The target is deoxyhypusine hydroxylase from Digenea.

Target sequence: MMPTSGPMSKLPVPEVTLREWAQCLMNPEASLVGRSRALWGLRHAGEKLAISLLGEFLRVTEPSPVADTLLQHEAAYCLGQRGDPEAVPLLITVMRDSKHHPVVRHEAAEALAALCGAPGVDMDQVQGELEKFANGKVVELAETCQVGLRRIEWLRSSHGDVPESDIGTQFFPFTIDPAPPMNQSTPTGSDGQQLHDIMMDPKQNLFTRYQALFSLRDRILRAKLQQDSDDLERSAQFLAKGLQAPGSDLLRHEVAFVLGQLALTETVPHLVECVRDSSAHAMVRHEAFEALGAVIGQSETDASNAKNPCLKLAREELQEGLKDPEPLVRESCVLALDIADYVSSSDQFQYAFVPS

Starting minibinder sequence: MRVATYVIFVLHAANAIIAIPDDPDKDEYLKSAIKKVEKLIDNMELVGGPSFKKLIKNLRKAKKKLKKALKEYRERVAAQ

Predicted complex (target, then binder):
């Protein structure tokens, strides 16, 4: 089944295993890696109990040692990607609660917008909640709500005249994007330079800038399938320059997320420049570090890349990020290195097992 | 990152499914897991190829274990 929304994309998991994962996630003495793997187990499990267990974790706030900004924003993201309408009241509560870190609240708002594409979700309710924060002082949250409101508008419009990108779903079947690509039938939607110019223009509506971002991703994916190395390189550079896009740290973090999906070595110089900028917002830097980890993991398995100095530099940056004063960044580097080592290892891995 | 995380989940879930006690639902759990693992391998080979070599190898091992568990389960049920 190609669509990743709904029950067919999730595996049945015994209840005892779900509860063991939840116990690990709620355990401040467990390693960050262990807690993260438990969280992703709950994300992909088909049982509705997983929603309740993720919700228990999300409701925890500082000063509890269980609270963790990186893991809680991932839990909110996961609930949005699961497509279960039962998560809506919980996510509204998280979005409203000023005791949560702005990154967690932004992710709850994005998750609410993602859920609007799922059957059984009250779009009017979600719209009303997003409107309350779309012009507020917490910029990450306000911009997320603005993008989310445009997503709801897009969902209510006719999709027959706007091409939905099947190529993005083909490559990333477990991700609901916050915005669709631009209509490919227009000259703007088909021209990489014009897409780049829109993405980089702070005067453009933020949702439109997101559409240009995802259009550049689709162009890269098409170039990859068509084996068009020149267009792939050009389009990768157009997209990667978005790490420096003016006017929105939210947009910059989305560029970093997509670069992590693509995992192209040619984007490493831009990612390194981004993570070295200590004045950049933590949400951008944390995502850029995770993207570096993805590039390393995917690229080091290719013998032609084994000694690529960009990959060595990327590893050195992740190692330095382990010392970053920002916990969101440090923890991202811990997790990115763990995943990169798992993916790139020449040793045989048995499938990871954490029961139980 | 996202693909590796999903593969890790699939491996964890496969082990959990194999380990449950025999009951009428186990056949369906095993069949569903095999289908999803097969589809995941096919997709990763299409879009990722060499970049996903290690992850695909681990998924193929999991598929073999799931198929063995299904065969053994059906043999136990048939012997009743």
């Amino acid at each position: 089944m190609m669509p990743t929304s709904g029950p067919m994309s999730k595996l049945p998991v015994p209840e005892v295993t779900l509860r063991e994962w939840a116990q690990c996630l709620m355990n401040p003495e467990a390693s960050l890696v262990g807690r993260s793997r438990a969280l992703w187990g709950l994300r992909h499990a088909g049982e509705k109990l997983a929603i309740s267990l993720l919700g228990e974790f999300l409701r925890v706030t500082e000063p509890s040692p269980v609270a963790d900004t990186l893991l809680q924003h991932e839990a909110a993201y996961c609930l949005g990607q699961r497509g279960d309408p039962e998560a809506v009241p919980l996510l509204i509560t998280v979005m409203r609660d000023s005791k949560h870190h702005p990154v967690v609240r932004h992710e709850a708002a994005e998750a609410l917008a993602a859920l609007c594409g799922a059957p059984g979700v009250d779009m009017d309710q979600v719209q009303g909640e997003l409107e309350k924060f779309a012009n507020g002082k917490v910029v990450e949250l306000a911009e997320t709500c603005q993008v989310g409101l445009r997503r709801i508008e897009w969902l209510r419009s006719s999709h027959g005249d706007v091409p939905e990108s099947d190529i993005g779903t083909q490559f990333f079947p477990f991700t609901i994007d916050p915005a669709p690509p631009m209509n490919q039938s227009t000259p703007t939607g088909s021209d990489g330079q014009q897409l780049h110019d829109i993405m980089m223009d702070p005067k453009q509506n933020l949702f439109t800038r997101y559409q240009a971002l995802f259009s550049l991703r689709d162009r890269i994916l098409r170039a990859k399938l068509q084996q068009d190395s020149d267009d792939l390189e050009r389009s990768a550079q157009f997209l990667a320059k978005g790490l420096q896009a003016p006017g929105s740290d939210l947009l910059r973090h989305e560029v970093a997320f997509v670069l992590g999906q693509l995992a192209l070595t040619e984007t490493v110089p831009h990612l390194v420049e981004c993570v070295r900028d200590s004045s950049a917002h933590a949400m951008v830097r944390h995502e850029a570090f995770e993207a570096l980890g993805a590039v390393i993991g995917q690229s080091e398995t290719d013998a032609s890349n084994a000694k690529n100095p960009c990959l060595k530099l990327a590893r050195e940056e992740l190692q330095e990020g382990l010392k970053d004063p920002e916990p969101l960044v440090r923890e991202s580097c811990v997790l990115a290195l763990d995943i990169a080592d798992y993916v790139s290892s020449s040793d045989q891995f048995q499938y990871a097992f954490v029961p139980s | 990152m996202r693909v590796a995380t999903y593969v890790i989940f699939v491996l964890h879930a496969a082990n959990a499914i194999i380990a449950i006690p025999d009951d009428p639902d186990k056949d369906e759990y095993l069949k569903s897991a095999i289908k999803k693992v097969e589809k995941l391998i096919d997709n990763m080979e299409l879009v990722g190829g060499p970049s996903f070599k290690k992850l695909i190898k681990n998924l193929r091992k999991a598929k073999k274990k799931l198929k063995k568990a299904l065969k053994e389960y059906r043999e136990r049920v048939a012997a009743q």

All structures and binding outcomes here are computed predictions, not measurements.

P50T replaces a proline in binder helix 3 that has no stable contact with the target. The swap leaves an about equally good binder in the prediction. Thr50 finds no partner either, which probably explains the indifference, and the starting design remains the parent sequence.

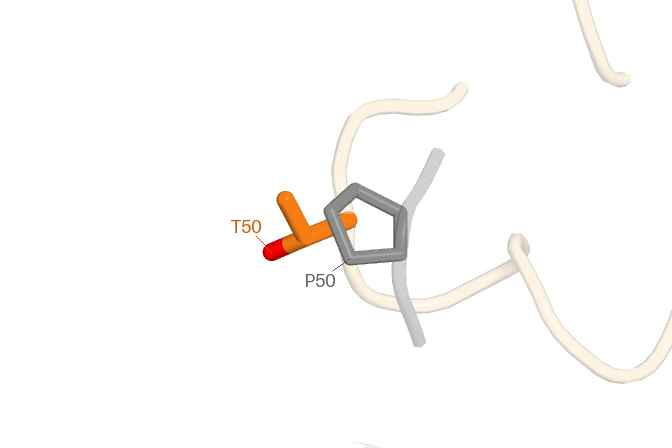
P50T, with the old side chain gray and the new one orange; target residues, blue in close-ups, are too distant to appear here. Dashes in these pictures mark polar contacts in a single prediction; some don't hold up in repeat predictions, and the text doesn't count them.

R2Y+G49D changes two binder loop residues: Arg2 grazes target Phe257, Glu287 and Glu290, while Gly49 holds no lasting contact. The predicted effect on binding is strongly favorable, and both swaps enter the parent sequence. Tyr2 lies against target Phe257, Gly260, Gln261, Glu290, Ala291 and Ala294 and hydrogen-bonds to Glu287. Asp49 meets target Phe171 and forms a salt bridge with Lys224. Both look useful, but this variant cannot divide the credit.

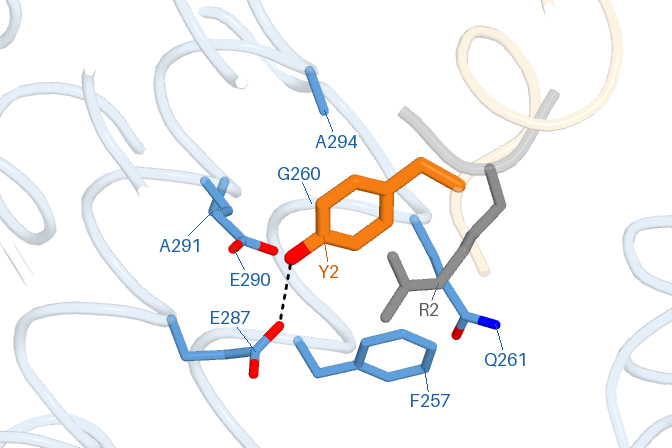
R2Y among target Phe257, Gly260, Gln261, Glu287, Glu290, Ala291 and Ala294.

D49N neutralizes the aspartate that touches target Phe171 and pairs with Lys224. It weakens predicted binding. Asn49 keeps Phe171 but loses the salt bridge, and the binder's Tyr2 and Leu55 lose their links to target Glu287 and Val343, respectively. Since the shape hardly changes, the charge is probably what counts.

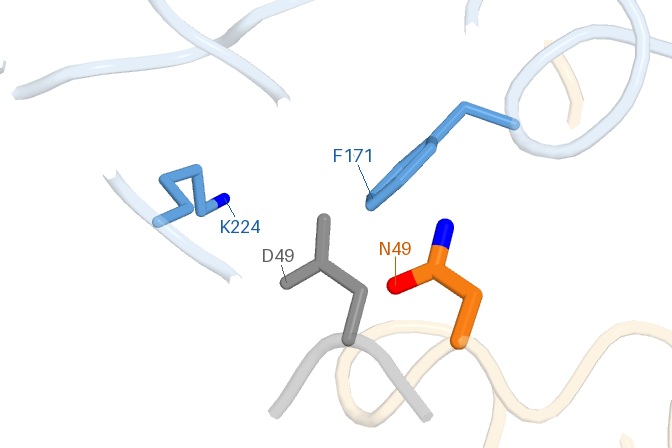
D49N beside target Phe171 and Lys224.

I8A shortens a helix 1 side chain resting on target Ile339 and Tyr342. In silico, it should raise affinity, and it is carried forward. Ala8 sits against target Trp40 and Tyr342, binder His12 also reaches Trp40, and binder Asn58 gains a hydrogen bond to the backbone of target Val343. Less bulk may let the helix settle more snugly.

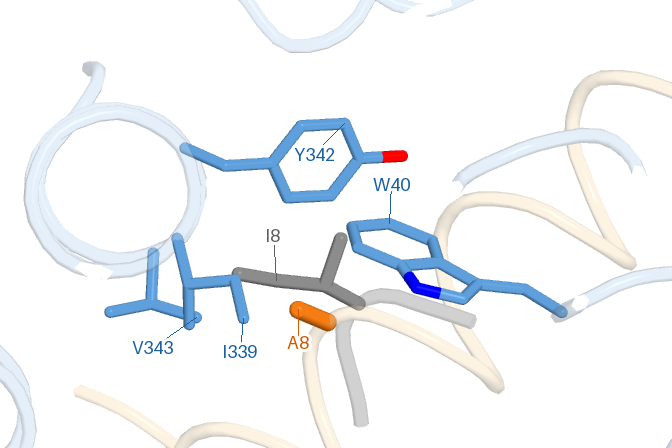
I8A with target Trp40, Ile339, Tyr342 and Val343.

Y2L exchanges the tyrosine that spans the target helices bearing Phe257 and Glu290 and bonds to Glu287. Modelled binding trails far behind that of the parent sequence. Leu2 retains target Phe257, Gly260, Gln261 and Glu290 but gives up Ala291, Ala294 and the hydrogen bond. Hydrophobicity alone seems a poor substitute for the ring's reach and its hydroxyl.

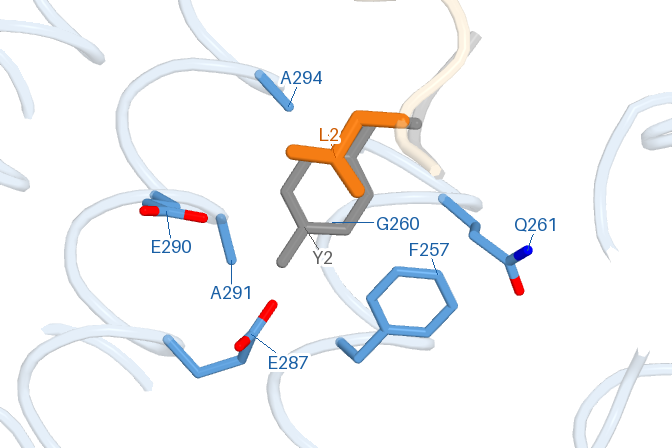
Y2L among target Phe257, Gln261, Glu287, Glu290, Ala291 and Ala294.

L55T alters a helix 3 leucine lying against target Gln298 and Val343. The result is a weaker predicted binder. Thr55 only skims target Gln348, and binder Asn58 loses its bond to the Val343 backbone. Threonine is probably too short and polar to cover this patch, and a new salt bridge from binder Lys65 to target Asp347 does not appear to compensate.

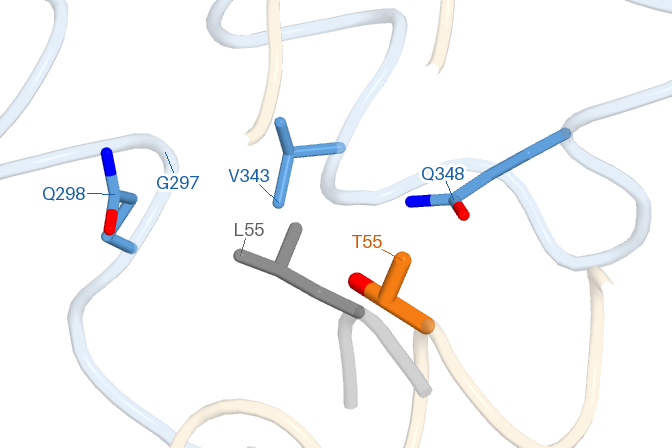
L55T with target Gly297, Gln298, Val343 and Gln348.

Y6I replaces a helix 1 ring that contacts target Met8, His44 and Phe174. Its computed effect on binding is unfavorable. Ile6 keeps Met8 and Phe174 but misses His44, and binder Thr5 comes away from target Ile339. A long, flat side chain seems better able to bridge these residues.

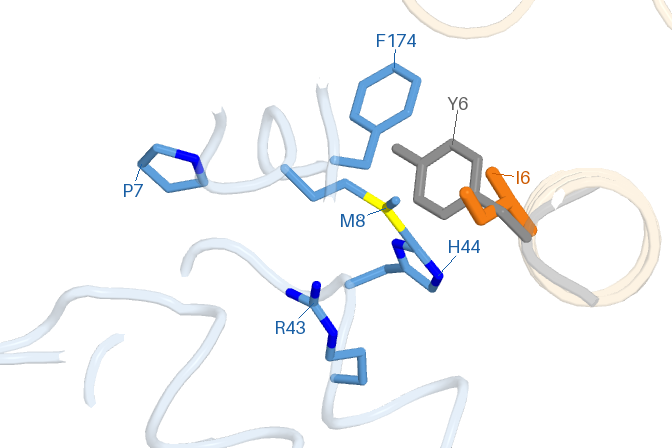
Y6I near target Met8, Arg43, His44 and Phe174.

P50Y revisits the helix 3 proline, which now just brushes target Glu300. It has no appreciable effect on predicted binding, so proline stays. Tyr50 makes no persistent contact, suggesting, as threonine did, that this position lies outside the working interface.

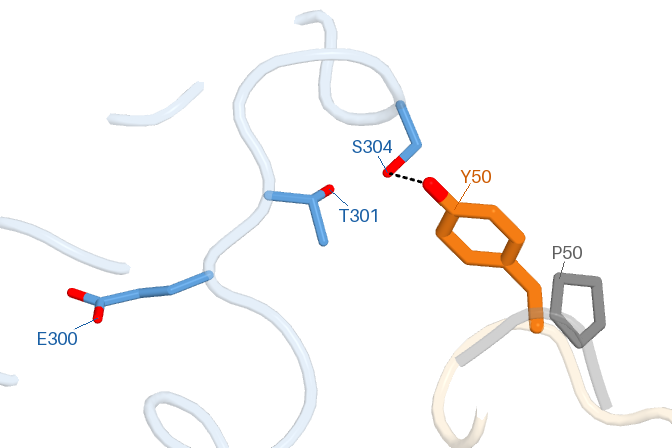
P50Y near target Glu300, Thr301 and Ser304.

F9Q puts an amide in place of the helix 1 phenylalanine that leans on target Trp40, Arg43 and His44. By calculation, affinity should rise, and the swap joins the parent sequence. Gln9 still touches Trp40 and His44 and now hydrogen-bonds to the latter, while binder Tyr2 adds a bond to the backbone of target Glu287. The likely gain is a polar partner for the histidine, which a phenyl ring cannot supply.

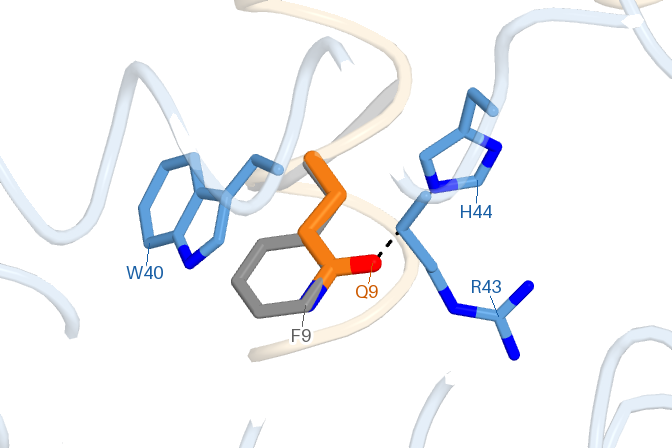
F9Q against target Trp40, Arg43 and His44.

H12F changes a helix 1 histidine that contacts target Arg37, Trp40 and Tyr342, with a bond from its backbone to Tyr342. Predicted binding resembles that of the parent sequence, which keeps histidine. Phe12 spreads over target Trp21, Arg37, Trp40, Gly41, Tyr351 and Phe353, but both it and binder Leu11 let go of Tyr342. The gains and losses may simply cancel.

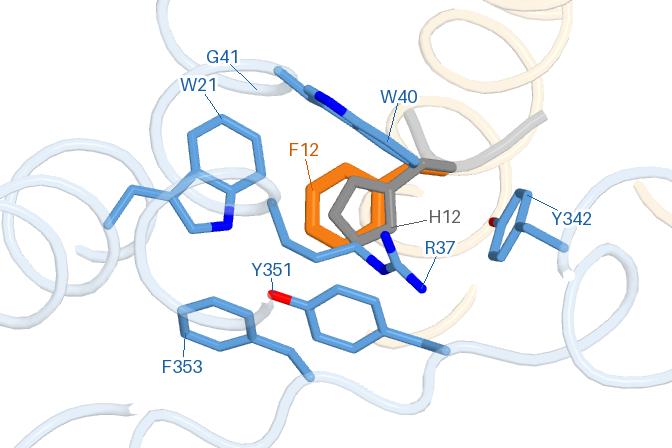
H12F among target Trp21, Arg37, Trp40, Tyr342, Tyr351 and Phe353.

I20L moves the branch point of a binder loop residue that touches target Pro14. The modelled binder is about as good as before, and the swap is not kept. Leu20 adds target Thr17 to Pro14, while binder His12 loses its backbone bond to target Tyr342. Either aliphatic shape seems adequate here.

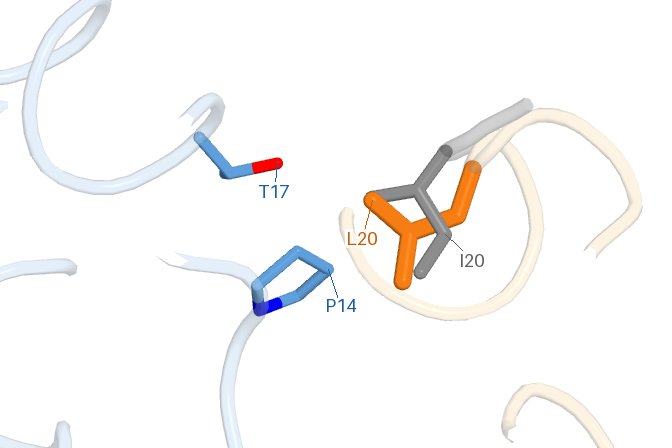
I20L beside target Pro14 and Thr17.

Q9E+H12F alters both the glutamine bonded to target His44 and the histidine lying on target Arg37, Trp40 and Tyr342. The predicted effect is essentially null, and neither swap is retained. Glu9 preserves the His44 bond and adds a salt bridge to target Arg43, while Phe12 again reaches target Trp21, Gly41 and Tyr351. Since H12F alone is neutral, glutamate looks tolerated, with the cost of desolvating its charge perhaps offsetting the ion pair.

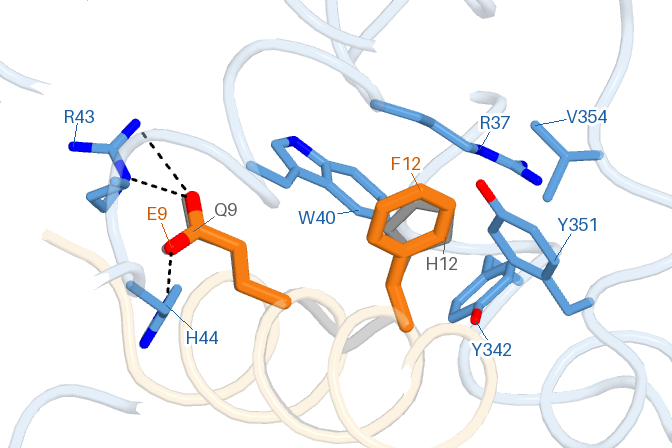
Q9E+H12F with target Arg37, Trp40, Arg43, His44, Tyr342 and Tyr351.

Q9R+N15T replaces the same glutamine, on target Trp40 and His44, along with a helix 1 asparagine at the fringe of target Tyr342, Tyr351 and Ala352. The pair weakens computed binding. Arg9 keeps Trp40 and pairs with target Glu74 but leaves His44, which also loses its hydrogen bond from binder Lys36. Thr15 rests on target Phe349 and Tyr351. Abandoning His44 is a plausible cause, though the two swaps are not separated.

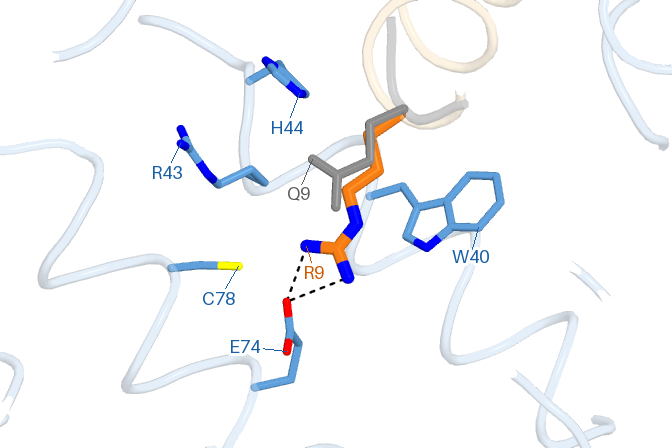
Q9R with target Trp40, Arg43, His44, Glu74 and Cys78.

A16E lengthens a helix 1 residue in glancing contact with target Trp21. In silico, affinity should hardly move, and alanine stays. Glu16 lies against Trp21 and hydrogen-bonds to it, so the contacts alone do not explain the lack of benefit.

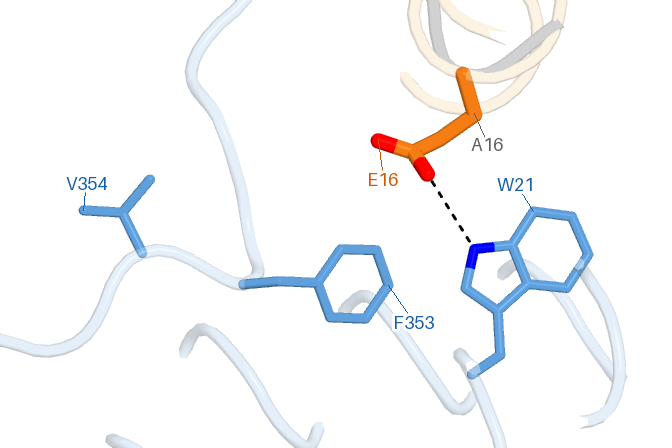
A16E near target Trp21, Phe353 and Val354.

K36F removes a helix 2 lysine that runs along target Leu11 and His44 and hydrogen-bonds to His44 and the Ser9 backbone. Expected binding falls short of the parent sequence's. Phe36 touches Ser9 and Leu11 but can form neither bond, which probably accounts for the drop.

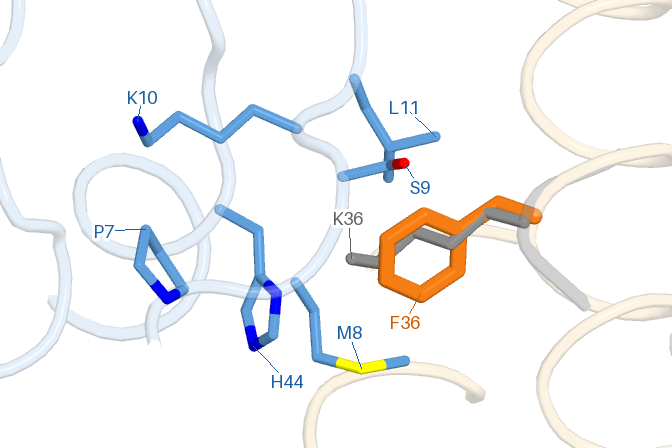
K36F beside target Met8, Ser9, Leu11 and His44.

V47I slightly enlarges a helix 2 valine seated on target Phe171. It leaves a comparable predicted binder and is not adopted. Ile47 meets the same ring, apparently with little use for its extra carbon.

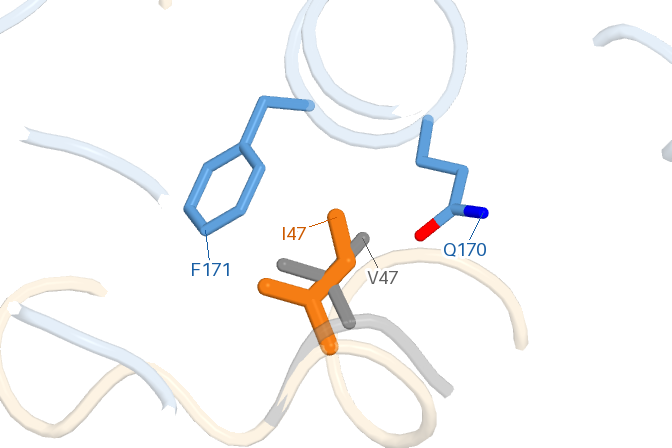
V47I beside target Gln170 and Phe171.

The best design overall carries R2Y+I8A+F9Q+G49D. It is predicted to bind far better than the start, with a confidently modelled interface.

Final sequence: MYVATYVAQVLHAANAIIAIPDDPDKDEYLKSAIKKVEKLIDNMELVGDPSFKKLIKNLRKAKKKLKKALKEYRERVAAQ

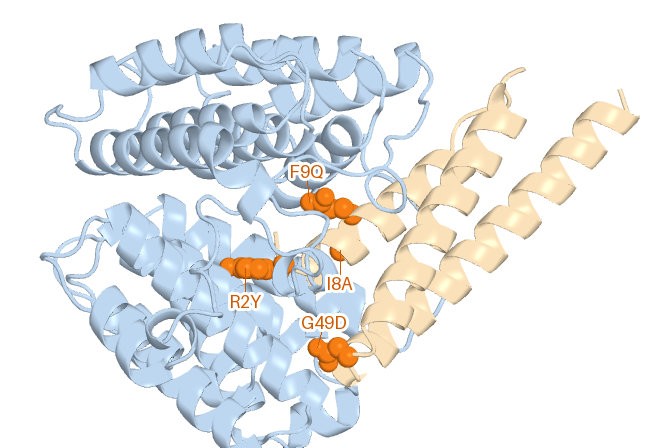
The final complex, with the target pale blue, the binder pale orange and side chains that differ from the start as orange spheres.

Against this target, the predictions favor a tyrosine at binder position 2, reaching target Ala291 and Ala294 and bonding to Glu287, and a negative charge at 49, facing target Lys224. Along helix 1 they favor an aromatic ring at 6, a small residue at 8, and a hydrogen-bond partner for target His44 at 9, either glutamine or, apparently, glutamate. Binder Lys36 supplies further polar bonds to target His44 and Ser9, and binder Leu55 gives hydrophobic cover to target Val343. Binder positions 12, 16, 20, 47 and 50 tolerate the swaps tried without gaining from them. The predictions argue against aliphatic replacements at 2 and 6, isoleucine's bulk at 8, a neutral 49, a short polar residue at 55, and swaps that strip target His44 of its hydrogen bonds.